Researcher: A phenylalanine near the start of the target's first helix stands out, with several binder side chains gathered around it. The target is the UPF0102 protein AUK58_02385 from Candidatus Moranbacteria.

Its sequence is: MAKFFVQSLVGSLGEEIGCRYLREKGYKILTTNYCNTLGRRLGEIDIVAEKKKEIVFVEVKTRLGKKEDVIVPEANITKAKLHKLERIASCYLREKNCQTRTYYFDALAIIYDADIKKAFVRHLDHIFL

The starting minibinder, 77 residues long, is: QPVLSSSEAMKKFFELADRLDNGEGIDEVVPFNLTRGGVTEVETIDLRGISSAEAAAAIIKAAAKAIVAQAPIEEPQ

This is the structural model for those sequences.
Amino acid sequence: MAKFFVQSLVGSLGEEIGCRYLREKGYKILTTNYCNTLGRRLGEIDIVAEKKKEIVFVEVKTRLGKKEDVIVPEANITKAKLHKLERIASCYLREKNCQTRTYYFDALAIIYDADIKKAFVRHLDHIFL
Amino acid sequence: QPVLSSSEAMKKFFELADRLDNGEGIDEVVPFNLTRGGVTEVETIDLRGISSAEAAAAIIKAAAKAIVAQAPIEEPQ
Repeated sequence: MAKFFVQSLVGSLGEEIGCRYLREKGYKILTTNYCNTLGRRLGEIDIVAEKKKEIVFVEVKTRLGKKEDVIVPEANITKAKLHKLERIASCYLREKNCQTRTYYFDALAIIYDADIKKAFVRHLDHIFL
Repeated sequence: QPVLSSSEAMKKFFELADRLDNGEGIDEVVPFNLTRGGVTEVETIDLRGISSAEAAAAIIKAAAKAIVAQAPIEEPQ
């Protein structure tokens, strides 16, 4: 339990840091941990947000570490992952009747330094065009 | 129900996590102080009448909120 609790906590830290970061940048948080409700489960989108009437689907990757450990994860997302994210996003858009809205995908790479209690965020805008 | 300080709440969350790991049902309400941007508000998690999985998720989320509430965010160059 303690080990799995800490691992789950890191993910939740990332989501909370991500939501706070996005709000400070003027985004409105629409949903967290969205899963499709119909058909076979496709997966999860960490954060769905909105800015300037555009919807952004945000992937969050979080680790404990130091400032120097922040990595830009562009090369680590496969074509298969992108295809899956598009399918989940389509489900969200249908469920919310937002199919005509402009949307895009972002990523947040987050390091939380537990020693100094500080978060380091790298925001990747418009990944996968 | 006494409102826990941030540090007291964190100790409580770990205690509850251990109790869940031991198979105990949790039937409590946990109010605690959460300070964000210099404003302190009472956050409450209600663990009554929910599954162990739901309780674990709620405790984890509350712990994450408490940790993040005062953590500075920096965009490294």

Modeller: That residue is the target's Phe5. Two binder helices meet it, while the binder's last strand pairs with the target strand carrying Ala119 and Val121. Every structure and outcome here comes from computer prediction, with no laboratory measurement behind it. Swaps are always in the binder, and the residues they touch are the target's.

Researcher: What does Glu74Lys/Gln77Val do? Glu74, on the pairing strand, forms salt bridges with Lys67 and Lys118, while the terminal Gln77 grazes Arg122.

Modeller: The modelled interface deteriorates, so the starting design remains the incumbent, the one to beat. Lys74 keeps the backbone pairing but loses both bridges, and Val77 only brushes Lys67. A positive charge beside two target lysines is the likely cost.

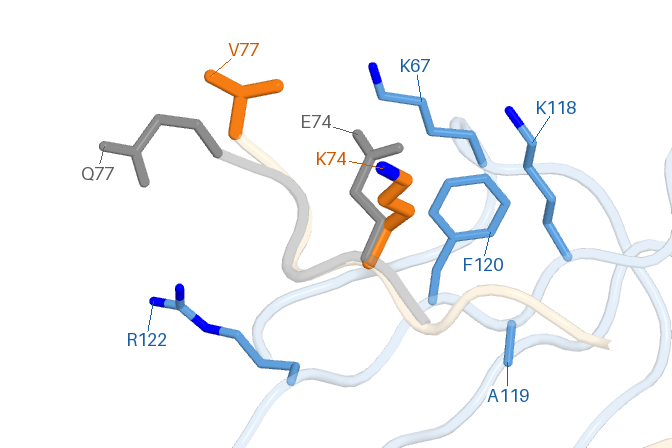
Glu74Lys/Gln77Val near Lys67, Lys118 and Arg122, with old side chains gray, new ones orange and target residues blue. Throughout, dashed lines are the polar contacts of just the one model drawn; the text goes by what most predictions agree on, which may be fewer bonds.

Researcher: And Val68Ala/Ile73Gln? Val68, in the second helix, rests on Glu16 and Ile17, and the strand's Ile73 on Ile17, Arg20, Tyr21 and Val121.

Modeller: Computed binding holds about level, and the incumbent stays. Ala68 loses Ile17, and Gln73 hardly reaches the target. The binder shifts, leaving Phe5 and setting its Phe14 against Leu9 and Val10, which may compensate.

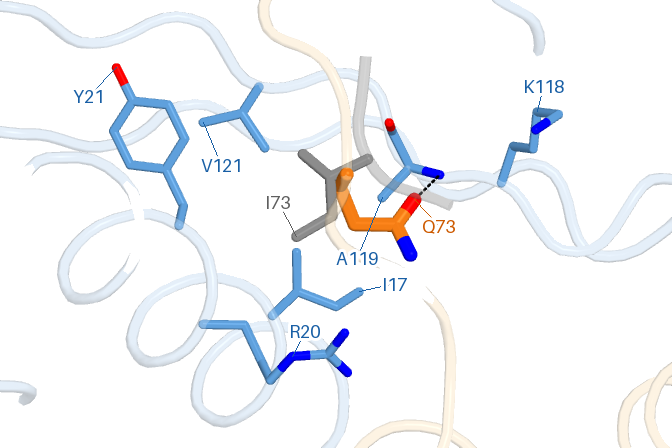
Ile73Gln with target Ile17, Arg20, Tyr21 and Val121.

Researcher: What about Asp21Trp/Ile73Glu? It changes that isoleucine again, along with a first-helix aspartate that skims Met1.

Modeller: The design is far less likely to bind, by the model, which cannot place it reliably. A charge may suit the largely hydrophobic patch poorly, but the tryptophan could also be responsible.

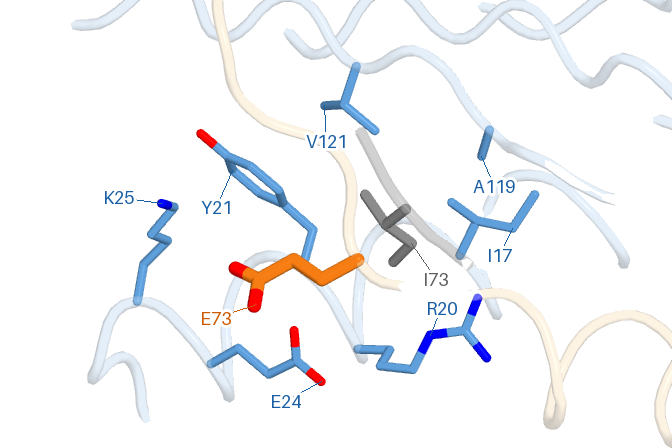
Ile73Glu with target Ile17, Arg20, Tyr21 and Glu24.

Researcher: Lys65Arg/Glu74Asn replaces a second-helix lysine that just reaches Glu16, plus the bridging glutamate. What follows?

Modeller: Computed binding goes down. Arg65 settles against Glu16, and Asn74 retains the pairing and the Phe120 contact. The two missing salt bridges probably outweigh the added packing.

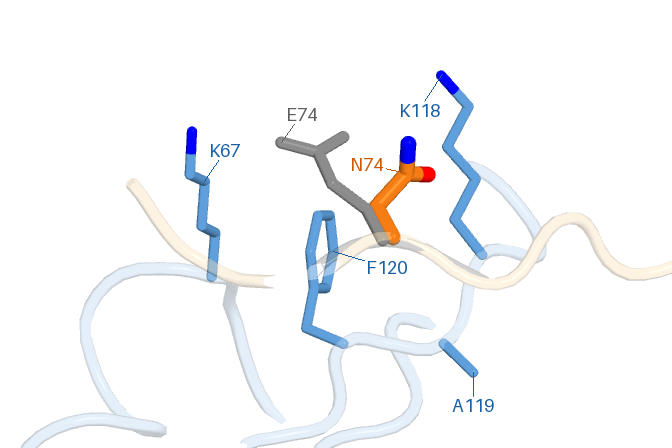
Glu74Asn with target Lys67, Lys118 and Phe120.

Researcher: How does Phe13Glu/Ile67Phe fare? Phe13, in the first helix, brushes Phe5, while Ile67, in the second, sits among Leu9, Leu13 and Tyr112.

Modeller: The modelled interface deteriorates sharply, leaving no trustworthy arrangement to inspect. The ring may not fit the isoleucine's space, or Glu13 may unsettle the binder's own packing.

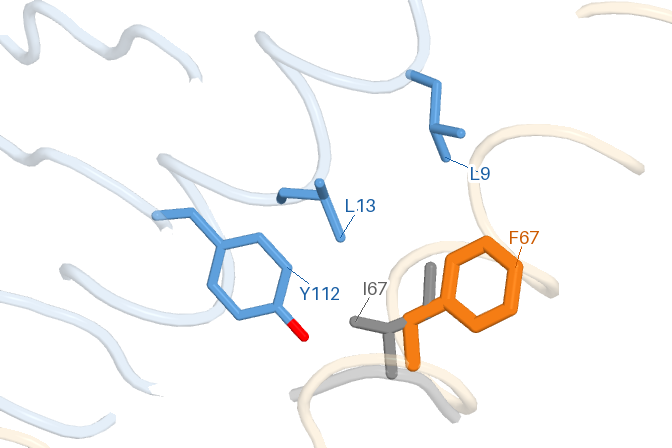
Ile67Phe with target Leu9, Leu13 and Tyr112.

Researcher: And Ala64Gly/Glu74Asp? Ala64 lies on the second helix against Ser12 and Leu13, and the bridging acid becomes one carbon shorter.

Modeller: There is little change in computed binding, and neither swap is kept. Asp74 bridges only to Lys118, and Gly64 gives up the alanine's packing. The binder again slides off Phe5 and gains contacts with Leu9 and Val10, perhaps offsetting those losses.

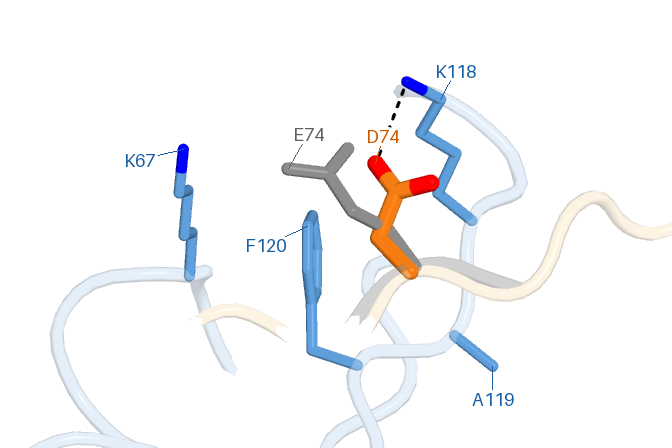
Glu74Asp with target Lys67, Lys118 and Phe120.

Researcher: What of Ala71Trp/Pro72Trp? Ala71, in the loop before the strand, hydrogen-bonds to Arg20 through its backbone. Pro72 leans on Lys118 and pairs with Ala119.

Modeller: By the model, this design is less likely to bind. Trp71 reaches Tyr112, Ala114 and Lys117, and Trp72 adds a backbone bond to Lys117. However, binder Ile67 loses Tyr112 and binder Glu74 loses its Lys67 bridge, so the bulk seems to displace useful contacts.

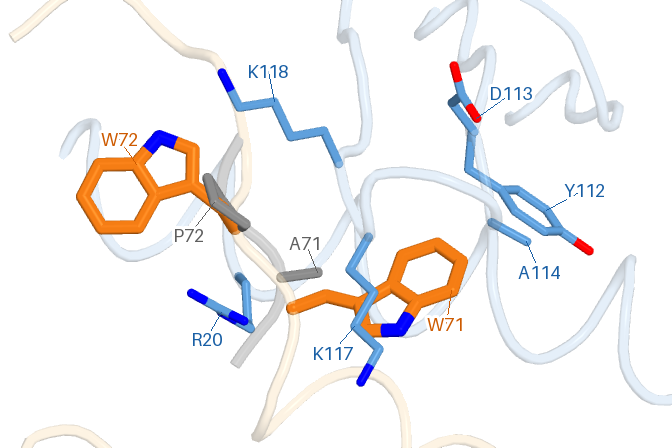
Ala71Trp/Pro72Trp with target Arg20, Tyr112, Lys117 and Lys118.

Researcher: Ala64Gly/Glu74Ser removes both the methyl facing Ser12 and Leu13 and the charge facing the lysines. What happens?

Modeller: The modelled interface comes out about even, leaving the incumbent in place. Ser74 pairs with the strand without either bridge, and the binder shifts off Phe5 as in the other Gly64 design. The acid appears dispensable in this shifted arrangement.

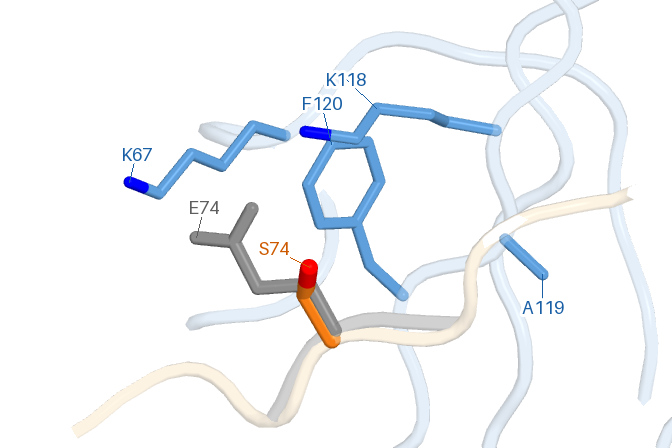
Glu74Ser with target Lys67, Lys118 and Phe120.

Researcher: And Leu20Gln/Ala71His? Leu20, in the first helix, has no lasting target contact, and Ala71 has its backbone bond to Arg20.

Modeller: Computed binding goes down steeply, and the binder's position becomes uncertain. Histidine might crowd the loop, or glutamine might weaken the fold, but no contacts are available to decide.

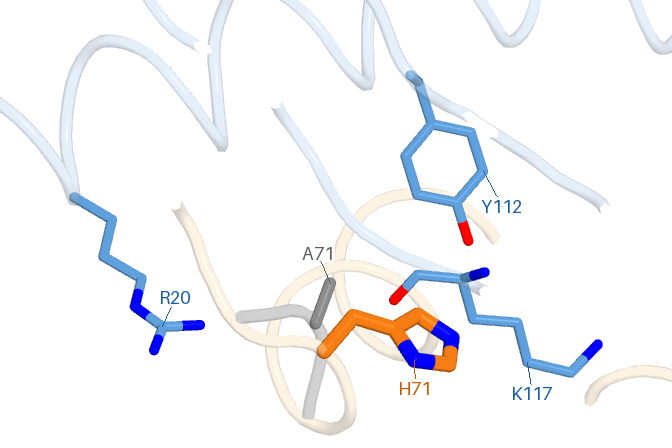
Ala71His with target Arg20, Tyr112 and Lys117.

Researcher: What does Ile60Glu/Pro72Glu do? Ile60, in the second helix, touches Phe5 and Ser8, and Pro72 lies against Lys118.

Modeller: The modelled interface improves, and this becomes the incumbent. Glu60 still meets Phe5 and now hydrogen-bonds to Ser8 and Ser12. Glu72 gains a salt bridge with Lys118 and a backbone bond to Lys117, plausibly through the amide hydrogen that proline lacks. Either swap could account for the gain.

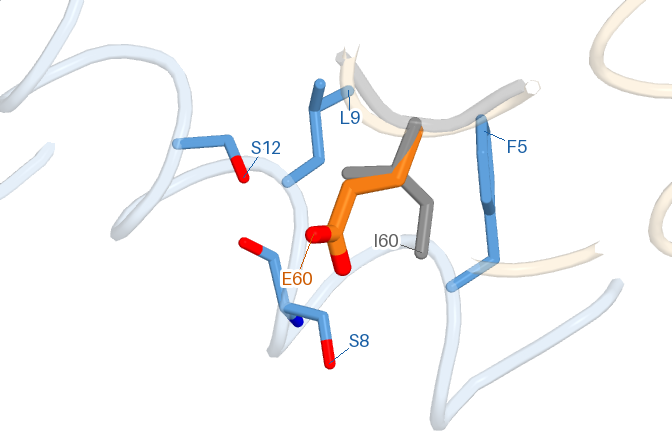
Ile60Glu with target Phe5, Ser8 and Ser12.

Researcher: From there, how about Ala17Leu/Ala64Val? Ala17, in the first helix, touches Phe5, and Ala64 now rests only on Ser12.

Modeller: Binding becomes less likely, by the model. Leu17 stays on Phe5, and Val64 spreads over Leu9, Ser12, Leu13 and Glu16. Yet binder Ile59 loses Phe5 and binder Glu60 loses its Ser12 bond, suggesting that the larger side chains disturb a close fit.

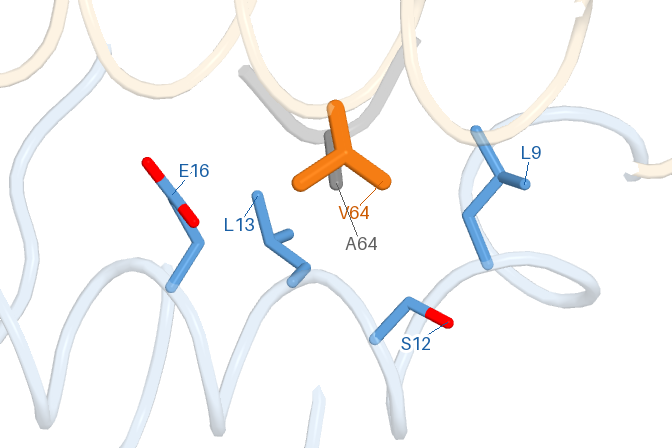
Ala64Val with target Leu9, Ser12, Leu13 and Glu16.

Researcher: Glu60Ile/Ala64Ser takes away the glutamate bonded to Ser8 and Ser12, and adds a hydroxyl where alanine meets Ser12. What is the result?

Modeller: Computed binding is essentially unchanged, so the incumbent keeps Glu60 and Ala64. Ile60 rests on Phe5 and Ser8, while Ser64 bonds to Ser12 and touches Leu13. Serine may stand in for the glutamate's bonding, or Glu72 may have supplied much of the earlier gain.

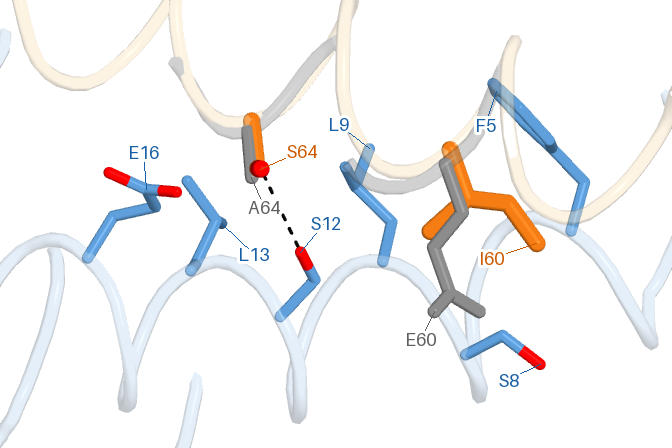
Glu60Ile/Ala64Ser with target Phe5, Ser8, Ser12 and Leu13.

Researcher: And Asp21Arg/Ala64Arg? In this incumbent, Asp21 contacts Ala2 and Ala64 contacts Ser12.

Modeller: The modelled interface deteriorates severely, with no dependable placement of the binder. Arginine is probably too large at 64, and at 21 it may be unwelcome near the positive end of the target's helix.

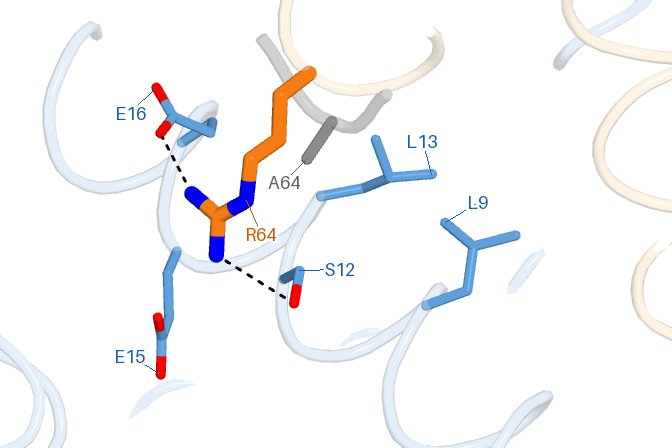
Ala64Arg with target Leu9, Ser12, Leu13 and Glu16.

Researcher: What about Met10Ile/Asp21Glu? Met10, in the first helix, makes no consistent target contact, and the acid beside Ala2 grows by one carbon.

Modeller: Computed binding goes up, and both swaps enter the incumbent. Glu21 lies against Ala2 and Phe4 and hydrogen-bonds to the backbone of Lys3, Phe4 and Phe5. Its extra reach apparently lets it cap the helix, whose first amide groups need partners. Ile10 has no lasting contact either, though an indirect contribution remains possible.

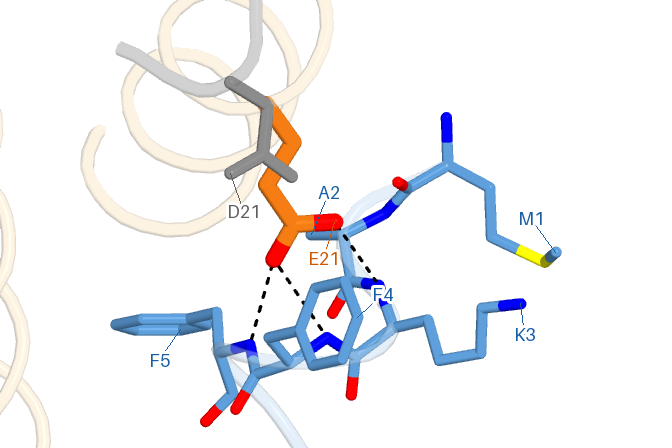
Asp21Glu with target Ala2, Lys3, Phe4 and Phe5.

Researcher: How does Lys65Arg/Pro76Val fare? Lys65 now rests on Glu16, and Pro76, at the strand's end, on Phe120 and Val121.

Modeller: The design is more likely to bind, by the model, and takes over as incumbent. Val76 touches Val70, Phe120 and Arg122 and adds a backbone bond to Val121, while Arg65 only grazes Glu16. Extended strand pairing is the likelier cause, although this step does not separate the swaps.

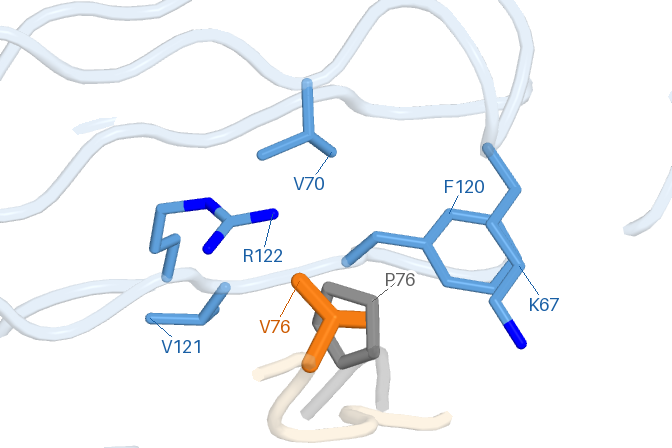
Pro76Val with target Val70, Phe120, Val121 and Arg122.

Researcher: And Ala17Lys/Ala71Glu, which changes the alanine on Phe5 and the loop alanine bonded to Arg20?

Modeller: Computed binding goes down a long way. Glu71 adds a hydrogen bond to Tyr112, but Lys17 leaves Phe5 and binder Glu21 loses its bonds to Lys3 and Phe4. A long, charged side chain beside the ring may disrupt the nearby cap.

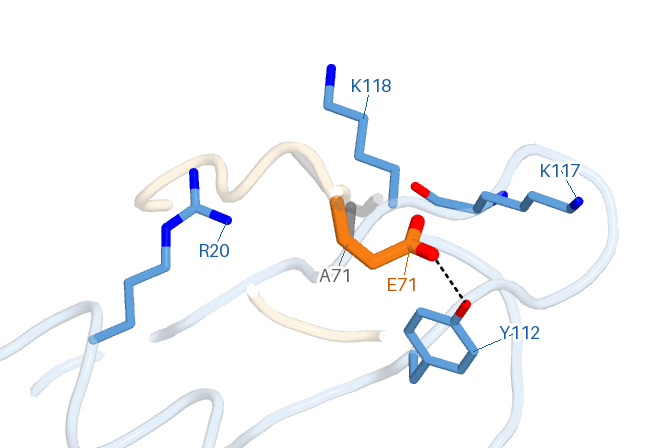
Ala71Glu with target Arg20, Tyr112 and Lys117.

Researcher: What happens with Ile67Arg/Glu74His? Ile67 currently sits on Leu13 and Tyr112, and Glu74 still bridges both lysines.

Modeller: The model makes binding much less likely. Arg67 scarcely meets the hydrophobic patch, and His74 keeps the pairing but neither bridge. Two of binder Glu21's capping bonds also vanish. Lost packing and lost charge pairing probably add together.

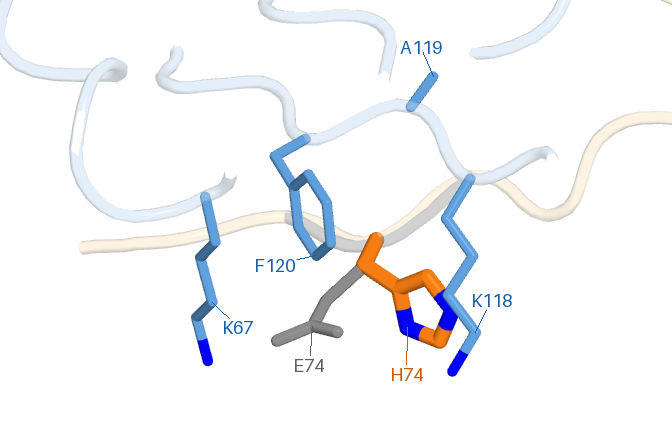
Glu74His with target Lys67, Lys118 and Phe120.

Researcher: And Ala71Arg/Glu74Gln, at the loop's link to Arg20 and the strand's bridges to Lys67 and Lys118?

Modeller: Here the modelled interface deteriorates greatly. Arg71 bonds to Tyr112 but brings its positive charge close to Lys117, and Gln74 trades two bridges for a hydrogen bond to Lys118. Binder Ile67 loses Tyr112, and binder Glu72 loses its bond to Lys117. Crowding and poorer charge matching may both contribute.

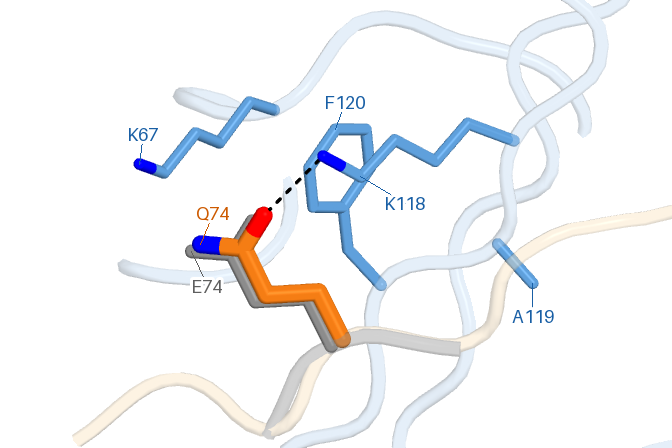
Glu74Gln with target Lys67, Lys118 and Phe120.

Researcher: What about Glu60Phe/Ala71Val? Glu60 touches Phe5 and Leu9 and bonds to both serines, while Ala71 holds Arg20.

Modeller: Computed binding goes down. Phe60 lies on Phe5, Ser8 and Leu9 without the hydrogen bonds, and Val71 reaches Tyr112, Lys118 and Ala119. Binder Phe14 and Ala17 both lose Phe5, so added bulk may be nudging the first helix aside.

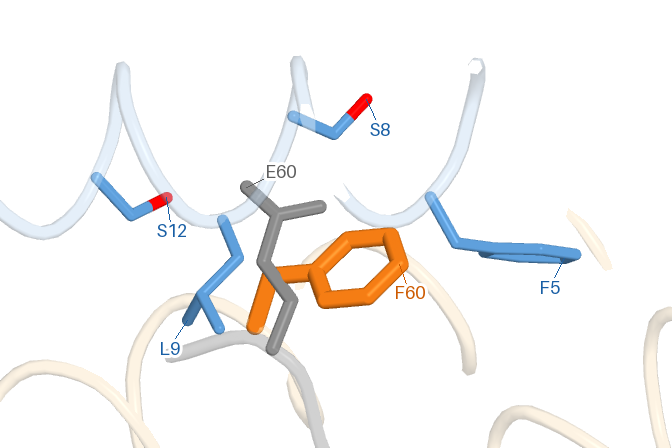
Glu60Phe with target Phe5, Ser8, Leu9 and Ser12.

Researcher: Which design is best overall?

Modeller: The incumbent carrying Met10Ile/Asp21Glu/Ile60Glu/Lys65Arg/Pro72Glu/Pro76Val. By the model, it is far more likely to bind than the starting design.

Its sequence is: QPVLSSSEAIKKFFELADRLENGEGIDEVVPFNLTRGGVTEVETIDLRGISSAEAAAAIEKAAARAIVAQAEIEEVQ

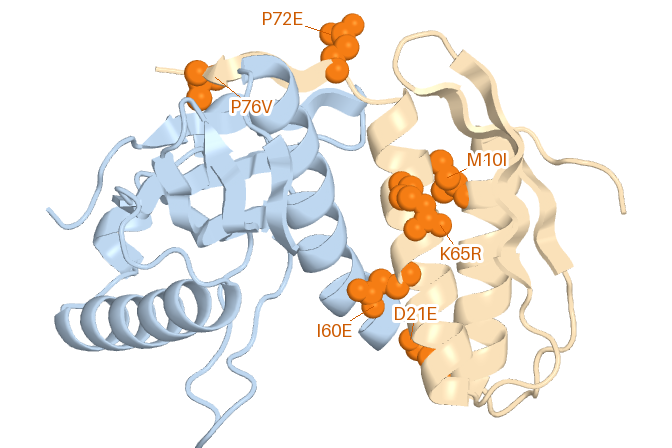
The whole final complex, with the target pale blue, the binder pale orange and side chains that differ from the start as orange spheres.

Researcher: So what does this target want from a binder?

Modeller: Because the swaps come in pairs, preferences at single positions are inferences. Along the target's helix, the predictions favor binder Phe14, Ala17 and Ile59 around Phe5, Ile67 against Leu13 and Tyr112, and a glutamate at 21 to cap the first turn. They favor a small residue at 64 and a hydrogen-bond partner for target Ser12, which either Glu60 or Ser64 can supply.

Along the target's strand, they favor backbone pairing, with glutamate at binder position 72 and valine at 76 in place of prolines. Acids at 72 and 74 match target Lys118 and Lys67, and binder Ile73 covers Ile17 and Tyr21. Designs lacking that isoleucine or the acid at 74 hold level only when the binder shifts. The predictions argue against enlarging Ala71, adding bulk at 17, 64 or 67, or putting positive charge at 21 or 74. Extra contacts from a large side chain often come at the expense of ones the binder already has.